# Mutating a minibinder against a bS18-alanine N-acetyltransferase

The target was the [ribosomal protein bS18]-alanine N-acetyltransferase from Halomonadaceae: MITELSQRDFQLLAALETRALSGVSIALLREALVADTACVLGDWQESQLTGYALLARLPFDAELQAIGVLPEQRGHGIGGQLLKAVFAVAARWQSERVLLEVRESNAAAIRLYQGAGFQQDGYRRDYYPAAEGAAGRESALLMSRSAQG

The starting binder was a 68-residue miniprotein: MSEAQKIELARAVVKRALHDNINPFGDEEKARALAKKFPASQPDEPDVDEIFELVKKVYAEQLKLFNQ

Folding the sequences together gives this model.
């Protein structure tokens, strides 16, 4: 079951991110839970928070800033369910598109996004810091999807 | 519109321009069209030329961060 998270869910969300490792800081998640221009969606299996998505409201688009699923819950469609909820929020905001940036090496996320109707728009050389222990920087794929409601 | 709001609008325009492969230094007409996207509720909307100049600055800053 997917719900919008609030400040009361912060401890569960923080614990989830320490395992999901979706690439955003805990401080950013804390700020997002109270910001008028953000929405944090959570997937619940009974009382357990199993995944989340962070969507930011921009002036005319929405930006998917994070999506994370517990490692043992991956491959069960939770990411796709979170994306459906993301599109519903973006439509409610009357956003034109949902935008995202993803490491070019993150094949699982790219497949998830393509399956949800995202298209590759472009490529930014050396956008991300290199993975832990690696030198240099990693390129990003820019993807978007219409936020049809 | 406050200076912070103008900067946030310019950042949103740059994000869209990157996704649409619009270079504000080379595709000025297209970038200006994007810069006309304003929140409808603002009582004193900023000059499109002012927003466009901010868009160019933000775009150039993002290129410097990741090309050096």
């Amino acid at each position: 079951m997917i719900t919008e998270l609030s400040q009361r869910d912060f401890q569960l969300l923080a614990a989830l991110e320490t395992r999901a490792l979706s690439g955003v800081s805990i401080a950013l998640l804390r700020e997002a839970l109270v910001a008028d221009t953000a929405c944090v969606l959570g997937d619940w299996q009974e009382s357990q928070l199993t995944g989340y998505a962070l969507l930011a409201r921009l002036p005319f688009d929405a930006e998917l800033q994070a999506i994370g699923v517990l490692p043992e819950q991956r491959g069960h469609g939770i990411g796709g369910q979170l994306l459906k909820a993301v599109f519903a929020v973006a439509a409610r905001w009357q956003s034109e598109r949902v935008l995202l940036e993803v490491r070019e090496s993150n094949a699982a996320a790219i497949r998830l996004y393509q399956g949800a109707g995202f298209q590759q728009d472009g490529y930014r050389r050396d956008y991300y810091p290199a993975a832990e222990g690696a030198a240099g920087r990693e390129s990003a794929l820019l993807m978007s999807r219409s936020a049809q409601g | 519109m406050s200076e912070a709001q103008k900067i946030e609008l310019a950042r949103a325009v740059v994000k869209r321009a990157l996704h649409d492969n619009i270079n504000p230094f080379g595709d000025e007409e297209k970038a200006r069209a994007l810069a006309k996207k304003f929140p409808a509720s603002q009582p004193d909307e900023p000059d499109v030329d002012e927003i466009f100049e901010l868009v160019k600055k933000v775009y150039a800053e993002q290129l410097k961060l990741f090309n050096q």

The site on the target included a nonpolar loop patch (L58, P59, F60), acidic residues (D61, E63, E96), a strand surface (R97, L99, D121, L142, M143) and the stretch from R124 to Y127. The binder met it mainly through helix 1, with further contacts from helix 2 and its C-terminal loop. All structures and binding outcomes here were computed rather than measured, and experiments might disagree.

## Design 1: L18R

Binder L18, in helix 1, rested against target R124. With L18R engineered in, the binder was predicted to be a tighter partner, and it became the template. R18 still lay against R124, bringing two positive charges close together. Arginines can stack despite their charge, but the contacts did not clearly explain the gain.

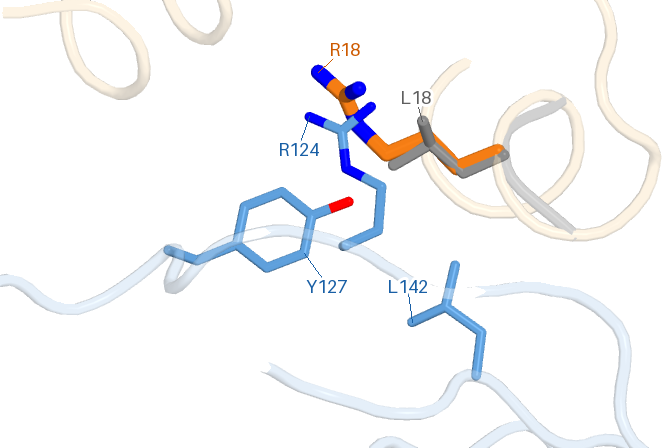
L18R near target R124, Y127 and L142, with the old side chain gray, the new one orange and target residues blue. Throughout, dashed lines are the polar contacts of just the one model drawn; only those that persist from model to model count as bonds in the text.

## Design 2: H19F and F66Y

Binder H19, in helix 1, sat on target L99, L142 and M143 and hydrogen-bonded to D121, while binder loop residue F66 lay along target R124 to Y127. Following H19F and F66Y, modelled binding was far weaker, so the template stayed. F19 added contact with target L100 but lacked the hydrogen bond, Y66 reached only target Y127, and binder R16 left target F60. Covering an aspartate without offering it a polar partner may have been costly, though either mutation could have contributed.

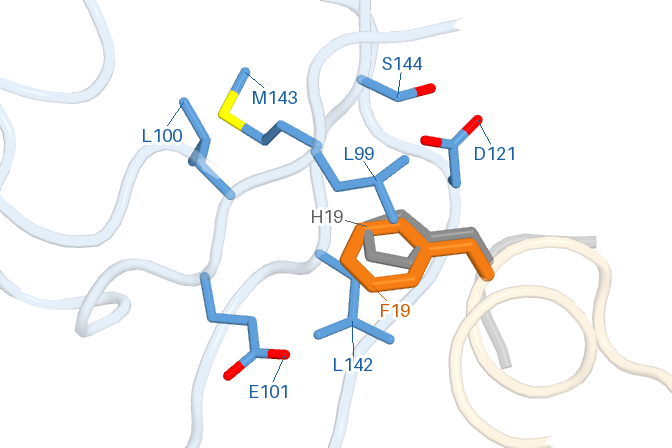
H19F among target L99, L100, D121, L142 and M143.

## Design 3: R16L and F66D

Binder R16, in helix 1, formed salt bridges with target D61 and E96 and touched F60 and R97. Binder F66 lay along target R124 to Y127. Predicted affinity for R16L with F66D was severely compromised, and both were dropped. No reliable bound arrangement emerged, so the new contacts were unknown. Leucine cannot form salt bridges and aspartate cannot replace an aromatic surface, making both plausible causes.

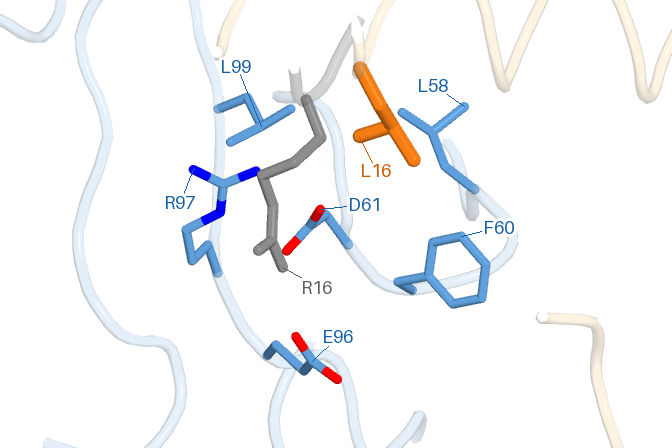
R16L beside target F60, D61, E96 and R97.

## Design 4: K15Y and K37I

Binder K15, in helix 1, paired with target E63 and touched L58 and L99. Binder K37, in helix 2, paired with target E96 and leaned on F60. For the K15Y and K37I variant, computed affinity declined steeply, and the template stood. The binder again could not be placed with confidence. Removing two positive partners for the target's acids was a likely cause, though their shares could not be separated.

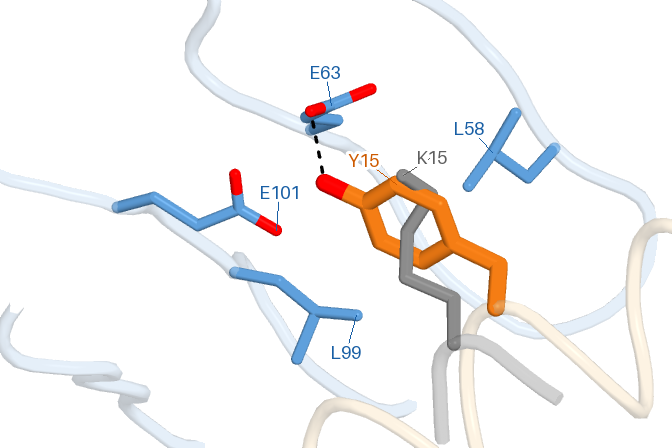
K15Y near target L58, E63, L99 and E101.

## Design 5: K37R

K37R kept the charge of the helix 2 lysine that contacted target F60 and E96. The binder carrying it underperformed the template in predicted binding and was set aside. R37 retained the salt bridge to E96 but no longer rested on F60, suggesting that the larger arginine fitted less well in these surroundings.

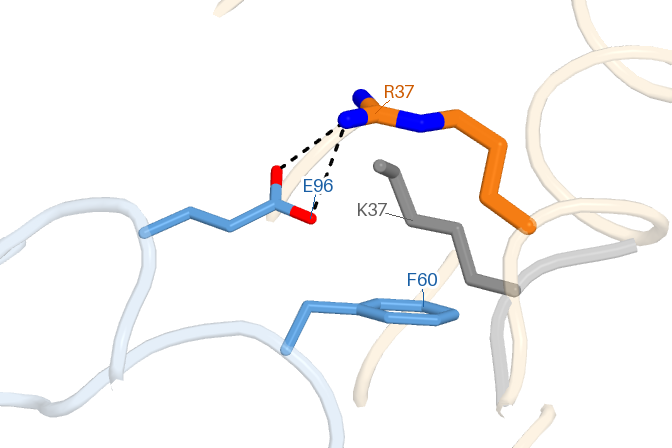
K37R next to target F60 and E96.

## Design 6: K37R and P39A

Two changes were made in helix 2: K37R, at the contact with target F60 and E96, and P39A, where the proline touched target P59. The predicted outcome for binding was a large improvement, and both joined L18R in the template.

R37 now held both F60 and E96, while A39 had no lasting target contact. Binder F38 settled onto target P59 and F60, and binder S41 onto F60, as binder A12 and V13 lost their contacts with those two residues. Only P39A distinguished this design from design 5, so it accounted for the gain when R37 was present. Replacing a rigid proline with helix-friendly alanine probably let helix 2 present its other side chains to the nonpolar patch.

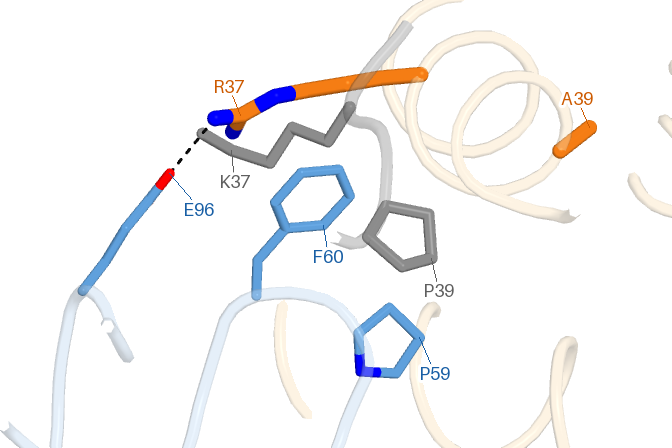
K37R and P39A with target P59, F60 and E96.

## Design 7: R18E and F38S

Binder R18 lay against target R124, and binder F38 covered target P59 and F60. With R18E and F38S introduced, the binder was expected to be a far looser partner, and neither was kept. E18 formed a salt bridge with R124 and S38 still touched both loop residues, but binder S41 lost F60. A small polar serine probably covered the patch poorly, although the charge reversal could also have hurt despite its new bridge.

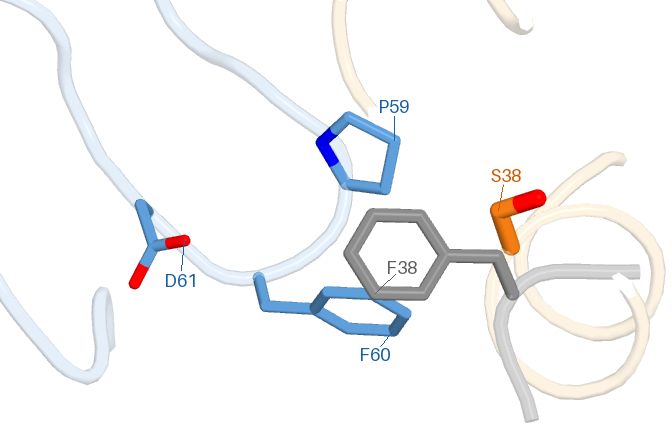
F38S beside target P59, F60 and D61.

## Design 8: N67G

Binder N67, in the C-terminal loop, had no persistent contact with the target. Following N67G, the binder was predicted to bind about as tightly as the template, which was retained. G67 made no regular contact either, consistent with a side chain that contributed little.

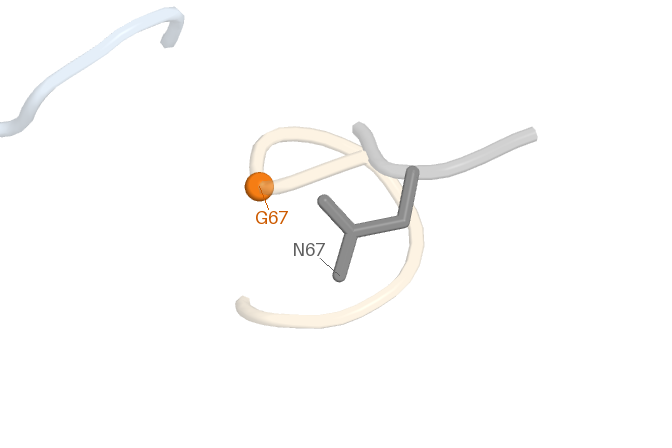
N67G, with the old binder laid onto the new pose and no target residue close enough to draw.

## Design 9: R16M and F38L

Binder R16 bridged target D61 and E96, while binder F38 rested on target P59 and F60. Modelled affinity for R16M with F38L was heavily compromised, and the template stayed. L38 kept both loop contacts, whereas M16 touched only F60. The lost salt bridges were the more obvious explanation, but a cost from removing the aromatic ring could not be excluded.

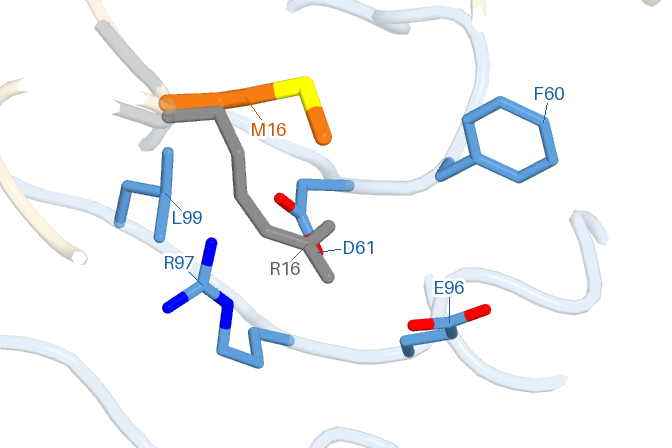
R16M near target F60, D61, E96 and R97.

## Design 10: F38Y and Q62T

Binder F38 sat on target P59 and F60, and binder loop residue Q62 only grazed target R124. For the F38Y and Q62T variant, predicted affinity improved, and both mutations entered the template.

Y38 kept the same partners, and T62 brushed target R124 to Y127. Binder A12 and R16 regained target P59 and R97, respectively, and the backbone of binder E61 hydrogen-bonded to target R124, while binder F66 left target Y127. Preserved aromatic cover and small adjustments elsewhere may have helped, but neither mutation could be credited alone.

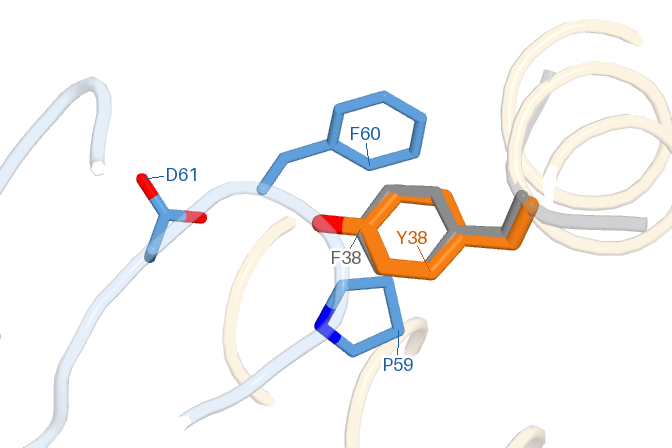
F38Y with target P59, F60 and D61.

## Design 11: R16Y and L63V

Binder R16 paired with target D61 and E96, and binder loop residue L63 leaned on target R137. The binder carrying R16Y and L63V fell far short of the template in computed binding and was discarded. Y16 touched target D61 and R97 without salt bridges, and V63 had no stable contact. Binder E61 and K64 also lost their backbone bonds to target R124 and Y127. As with leucine and methionine, the missing charge at position 16 seemed the likeliest cause, though each came with a second mutation.

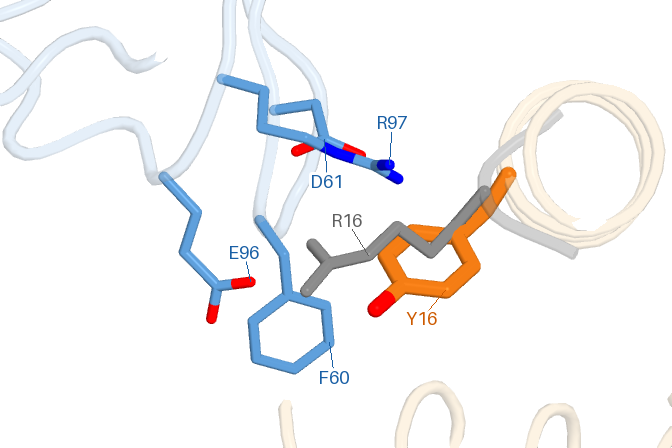
R16Y among target F60, D61, E96 and R97.

## Design 12: L65I

One change was made, L65I, at a binder loop residue that skimmed target P129 and R137. The predicted outcome for binding was essentially no change, and the template stayed. I65 made no lasting contact, and binder E61 lost its bond to target R124, suggesting that neither interaction mattered much.

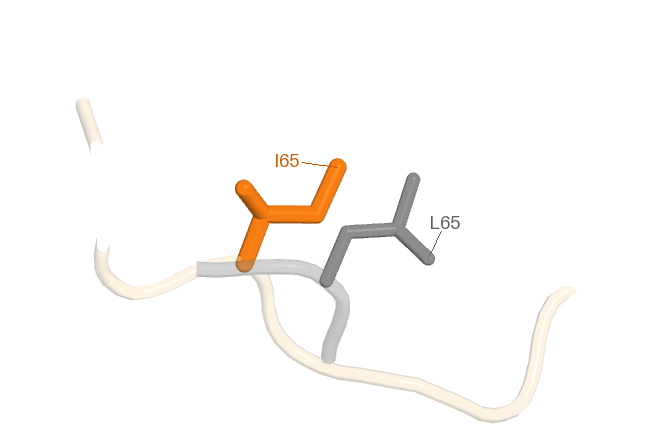
L65I, with no target residue near enough to draw.

## Design 13: E45P and L63E

In the binder's loops, E45 had no regular target contact and L63 touched target R137. With E45P and L63E built in, the binder was predicted to be about as tight a partner as before, and neither was adopted. P45 stayed uninvolved and E63 grazed target R124. The backbone bond to R124 passed from binder E61 to T62, and contact with target Y127 passed from binder K64 to F66. The C-terminal loop seemed able to trade comparable contacts.

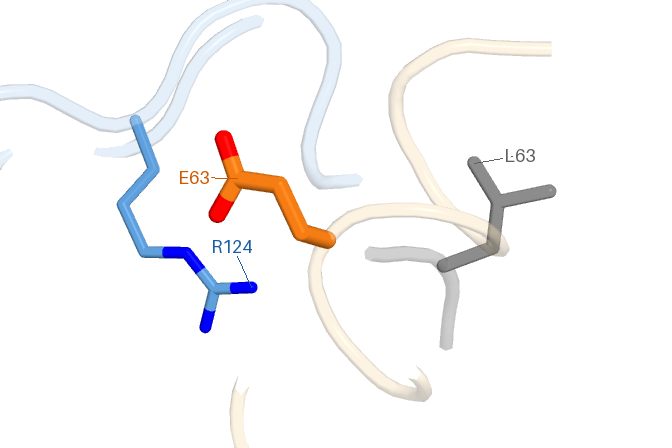
L63E near target R124, with the old binder laid onto the new pose.

## Design 14: K15H and Q68W

Binder K15 formed a salt bridge with target E63. The binder's terminal Q68 touched target V24 and S25 and shared a backbone hydrogen bond with G23. Following K15H and Q68W, modelled binding was weaker, and the template stood. H15 hydrogen-bonded to E63, and W68 moved to target Y128. A mostly neutral histidine probably complemented the acid less well than lysine, although the changed terminal contacts may also have counted.

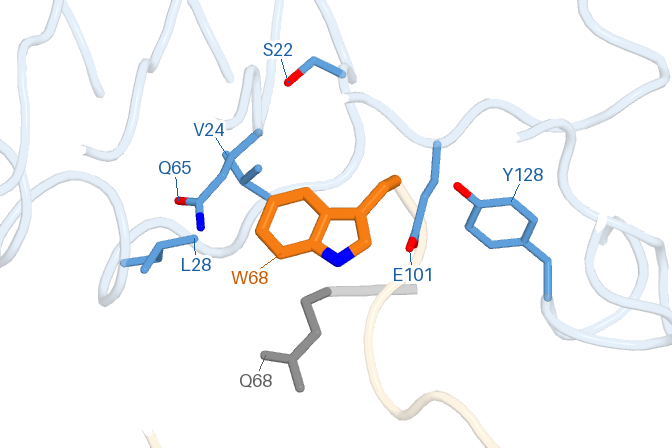
Q68W near target V24, L28 and Y128, with the old binder laid onto the new pose.

## Design 15: H19F and R37K

Binder H19 hydrogen-bonded to target D121 on the strand surface, and binder R37 held target F60 and E96. Predicted affinity for H19F with R37K was compromised, so both were dropped. K37 kept both partners, while F19 again gained target L100 and lost the hydrogen bond. Neighboring contacts changed too, with binder A12 leaving target L58. The recurring loss at D121 pointed toward H19F without isolating it.

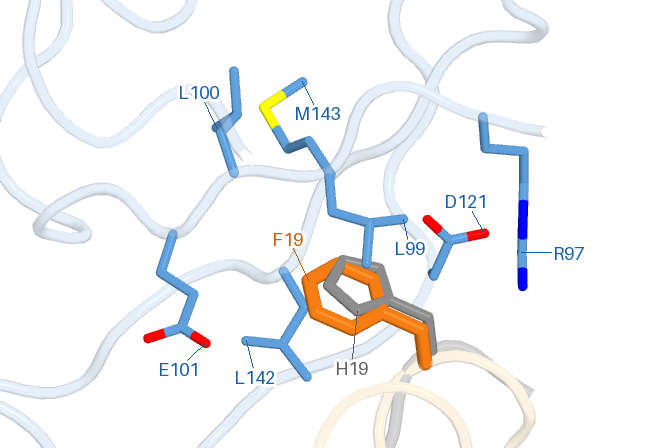
H19F beside target L99, L100, D121 and L142.

## Design 16: L63D and K64G

Binder L63 touched target R137, while neighboring K64 lay on target Y127 and Y128 and made backbone bonds to Y127 and R137. For the L63D and K64G variant, computed affinity held roughly steady, and the template was retained. D63 only brushed target R124, G64 had no persistent contact, and binder T62 took over the bond from E61 to R124. Even this well-connected part of the loop appeared dispensable.

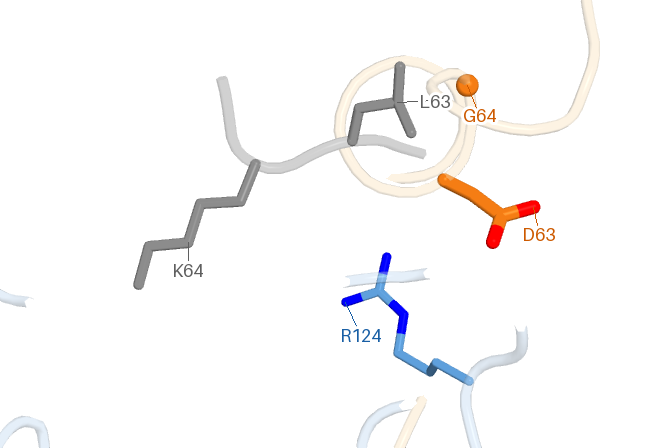
L63D and K64G near target R124, with the old binder laid onto the new pose.

## Design 17: H19Y and L65M

Binder H19 combined nonpolar packing with its bond to target D121, and binder L65 skimmed target P129 and R137. The binder carrying H19Y and L65M underperformed the template in predicted binding and was not kept. Y19 reached target S144 and hydrogen-bonded to the L100 backbone instead of D121, while M65 grazed target R124 and Y127. The binder shifted, losing its A12 and L63 contacts with target L58 and R137. Like phenylalanine, tyrosine seemed unable to replace histidine's compact fit with D121, though L65M was not tested alone.

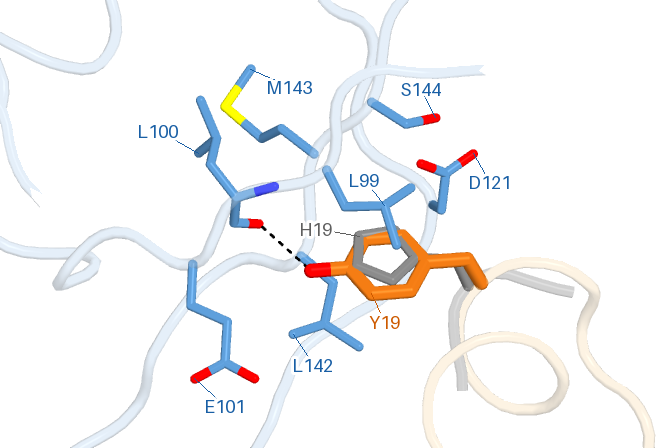
H19Y among target L99, L100, D121 and S144.

## Design 18: T62V and N67V

Two binder loop changes were made: T62V, where threonine brushed target R124 to Y127, and N67V, where asparagine in this template hydrogen-bonded to target R103. The modelled outcome for binding was little change, and the template stayed. Neither valine made a stable contact, and binder E61, L63 and K64 also lost interactions, again suggesting that individual contacts in this loop contributed little.

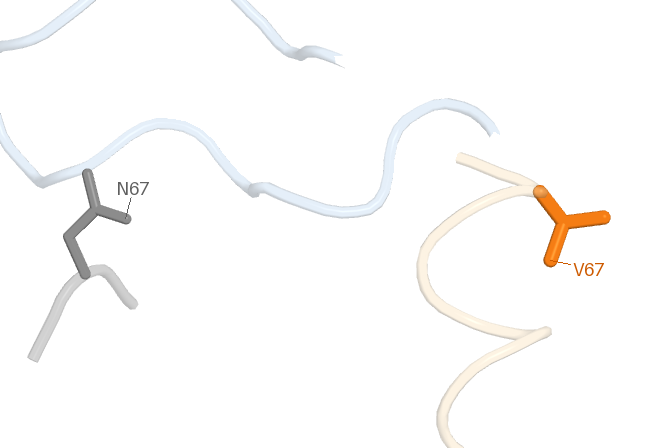
N67V, with the old binder laid onto the new pose and no target residue within drawing range.

## Design 19: Q42A

Binder Q42, in the loop after helix 2, lightly touched target P59. With Q42A engineered in, the binder was expected to be an essentially unchanged partner, and the mutation was not adopted. A42 had no lasting contact, so the glutamine had probably added little.

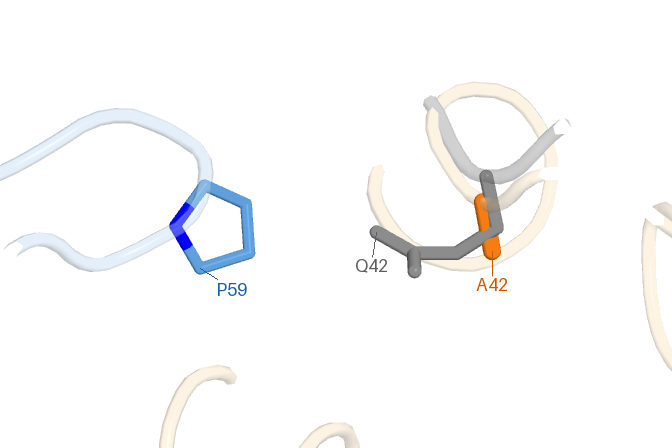
Q42A beside target P59.

## What the target wanted from a binder

Design 10 was the best overall, carrying L18R, K37R, F38Y, P39A and Q62T. Its predicted binding was far better than that of the starting binder, and its interface was modelled with confidence.

Final sequence: MSEAQKIELARAVVKRARHDNINPFGDEEKARALAKRYAASQPDEPDVDEIFELVKKVYAETLKLFNQ

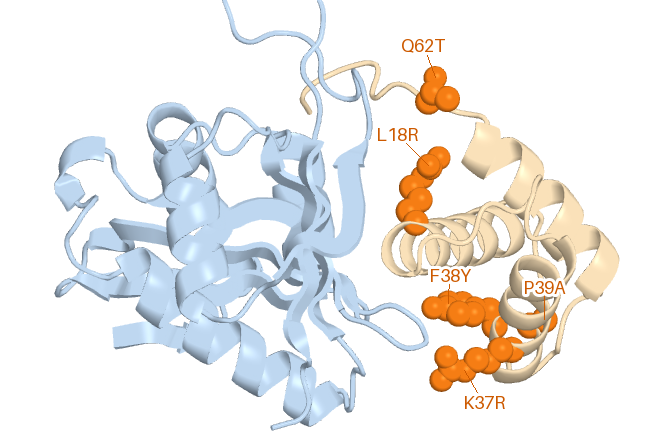
The whole final complex, with the target pale blue, the binder pale orange and side chains that differ from the start as orange spheres.

On binder helix 1, the predictions favored positive side chains facing the target's acids: K15 for target E63, and R16 for target D61 and E96. They also favored histidine at position 19, which packed on the strands while bonding to target D121. Arginine was preferred to leucine at position 18, despite the like charge of target R124. Binder D20 paired with target R97 but was never varied.

On helix 2, the predictions favored an aromatic residue at position 38 over target P59 and F60, with alanine rather than proline at 39. A long positive side chain at 37 reached both target F60 and E96, though arginine did so only once the proline was gone.

The changes to avoid were removing the charge at binder positions 15 or 16, placing a larger aromatic at 19, and losing the ring at 38, although each warning rested on paired mutations. Binder loop positions 42, 45, 62 to 65 and 67 each tolerated at least one substitution with little predicted effect on binding.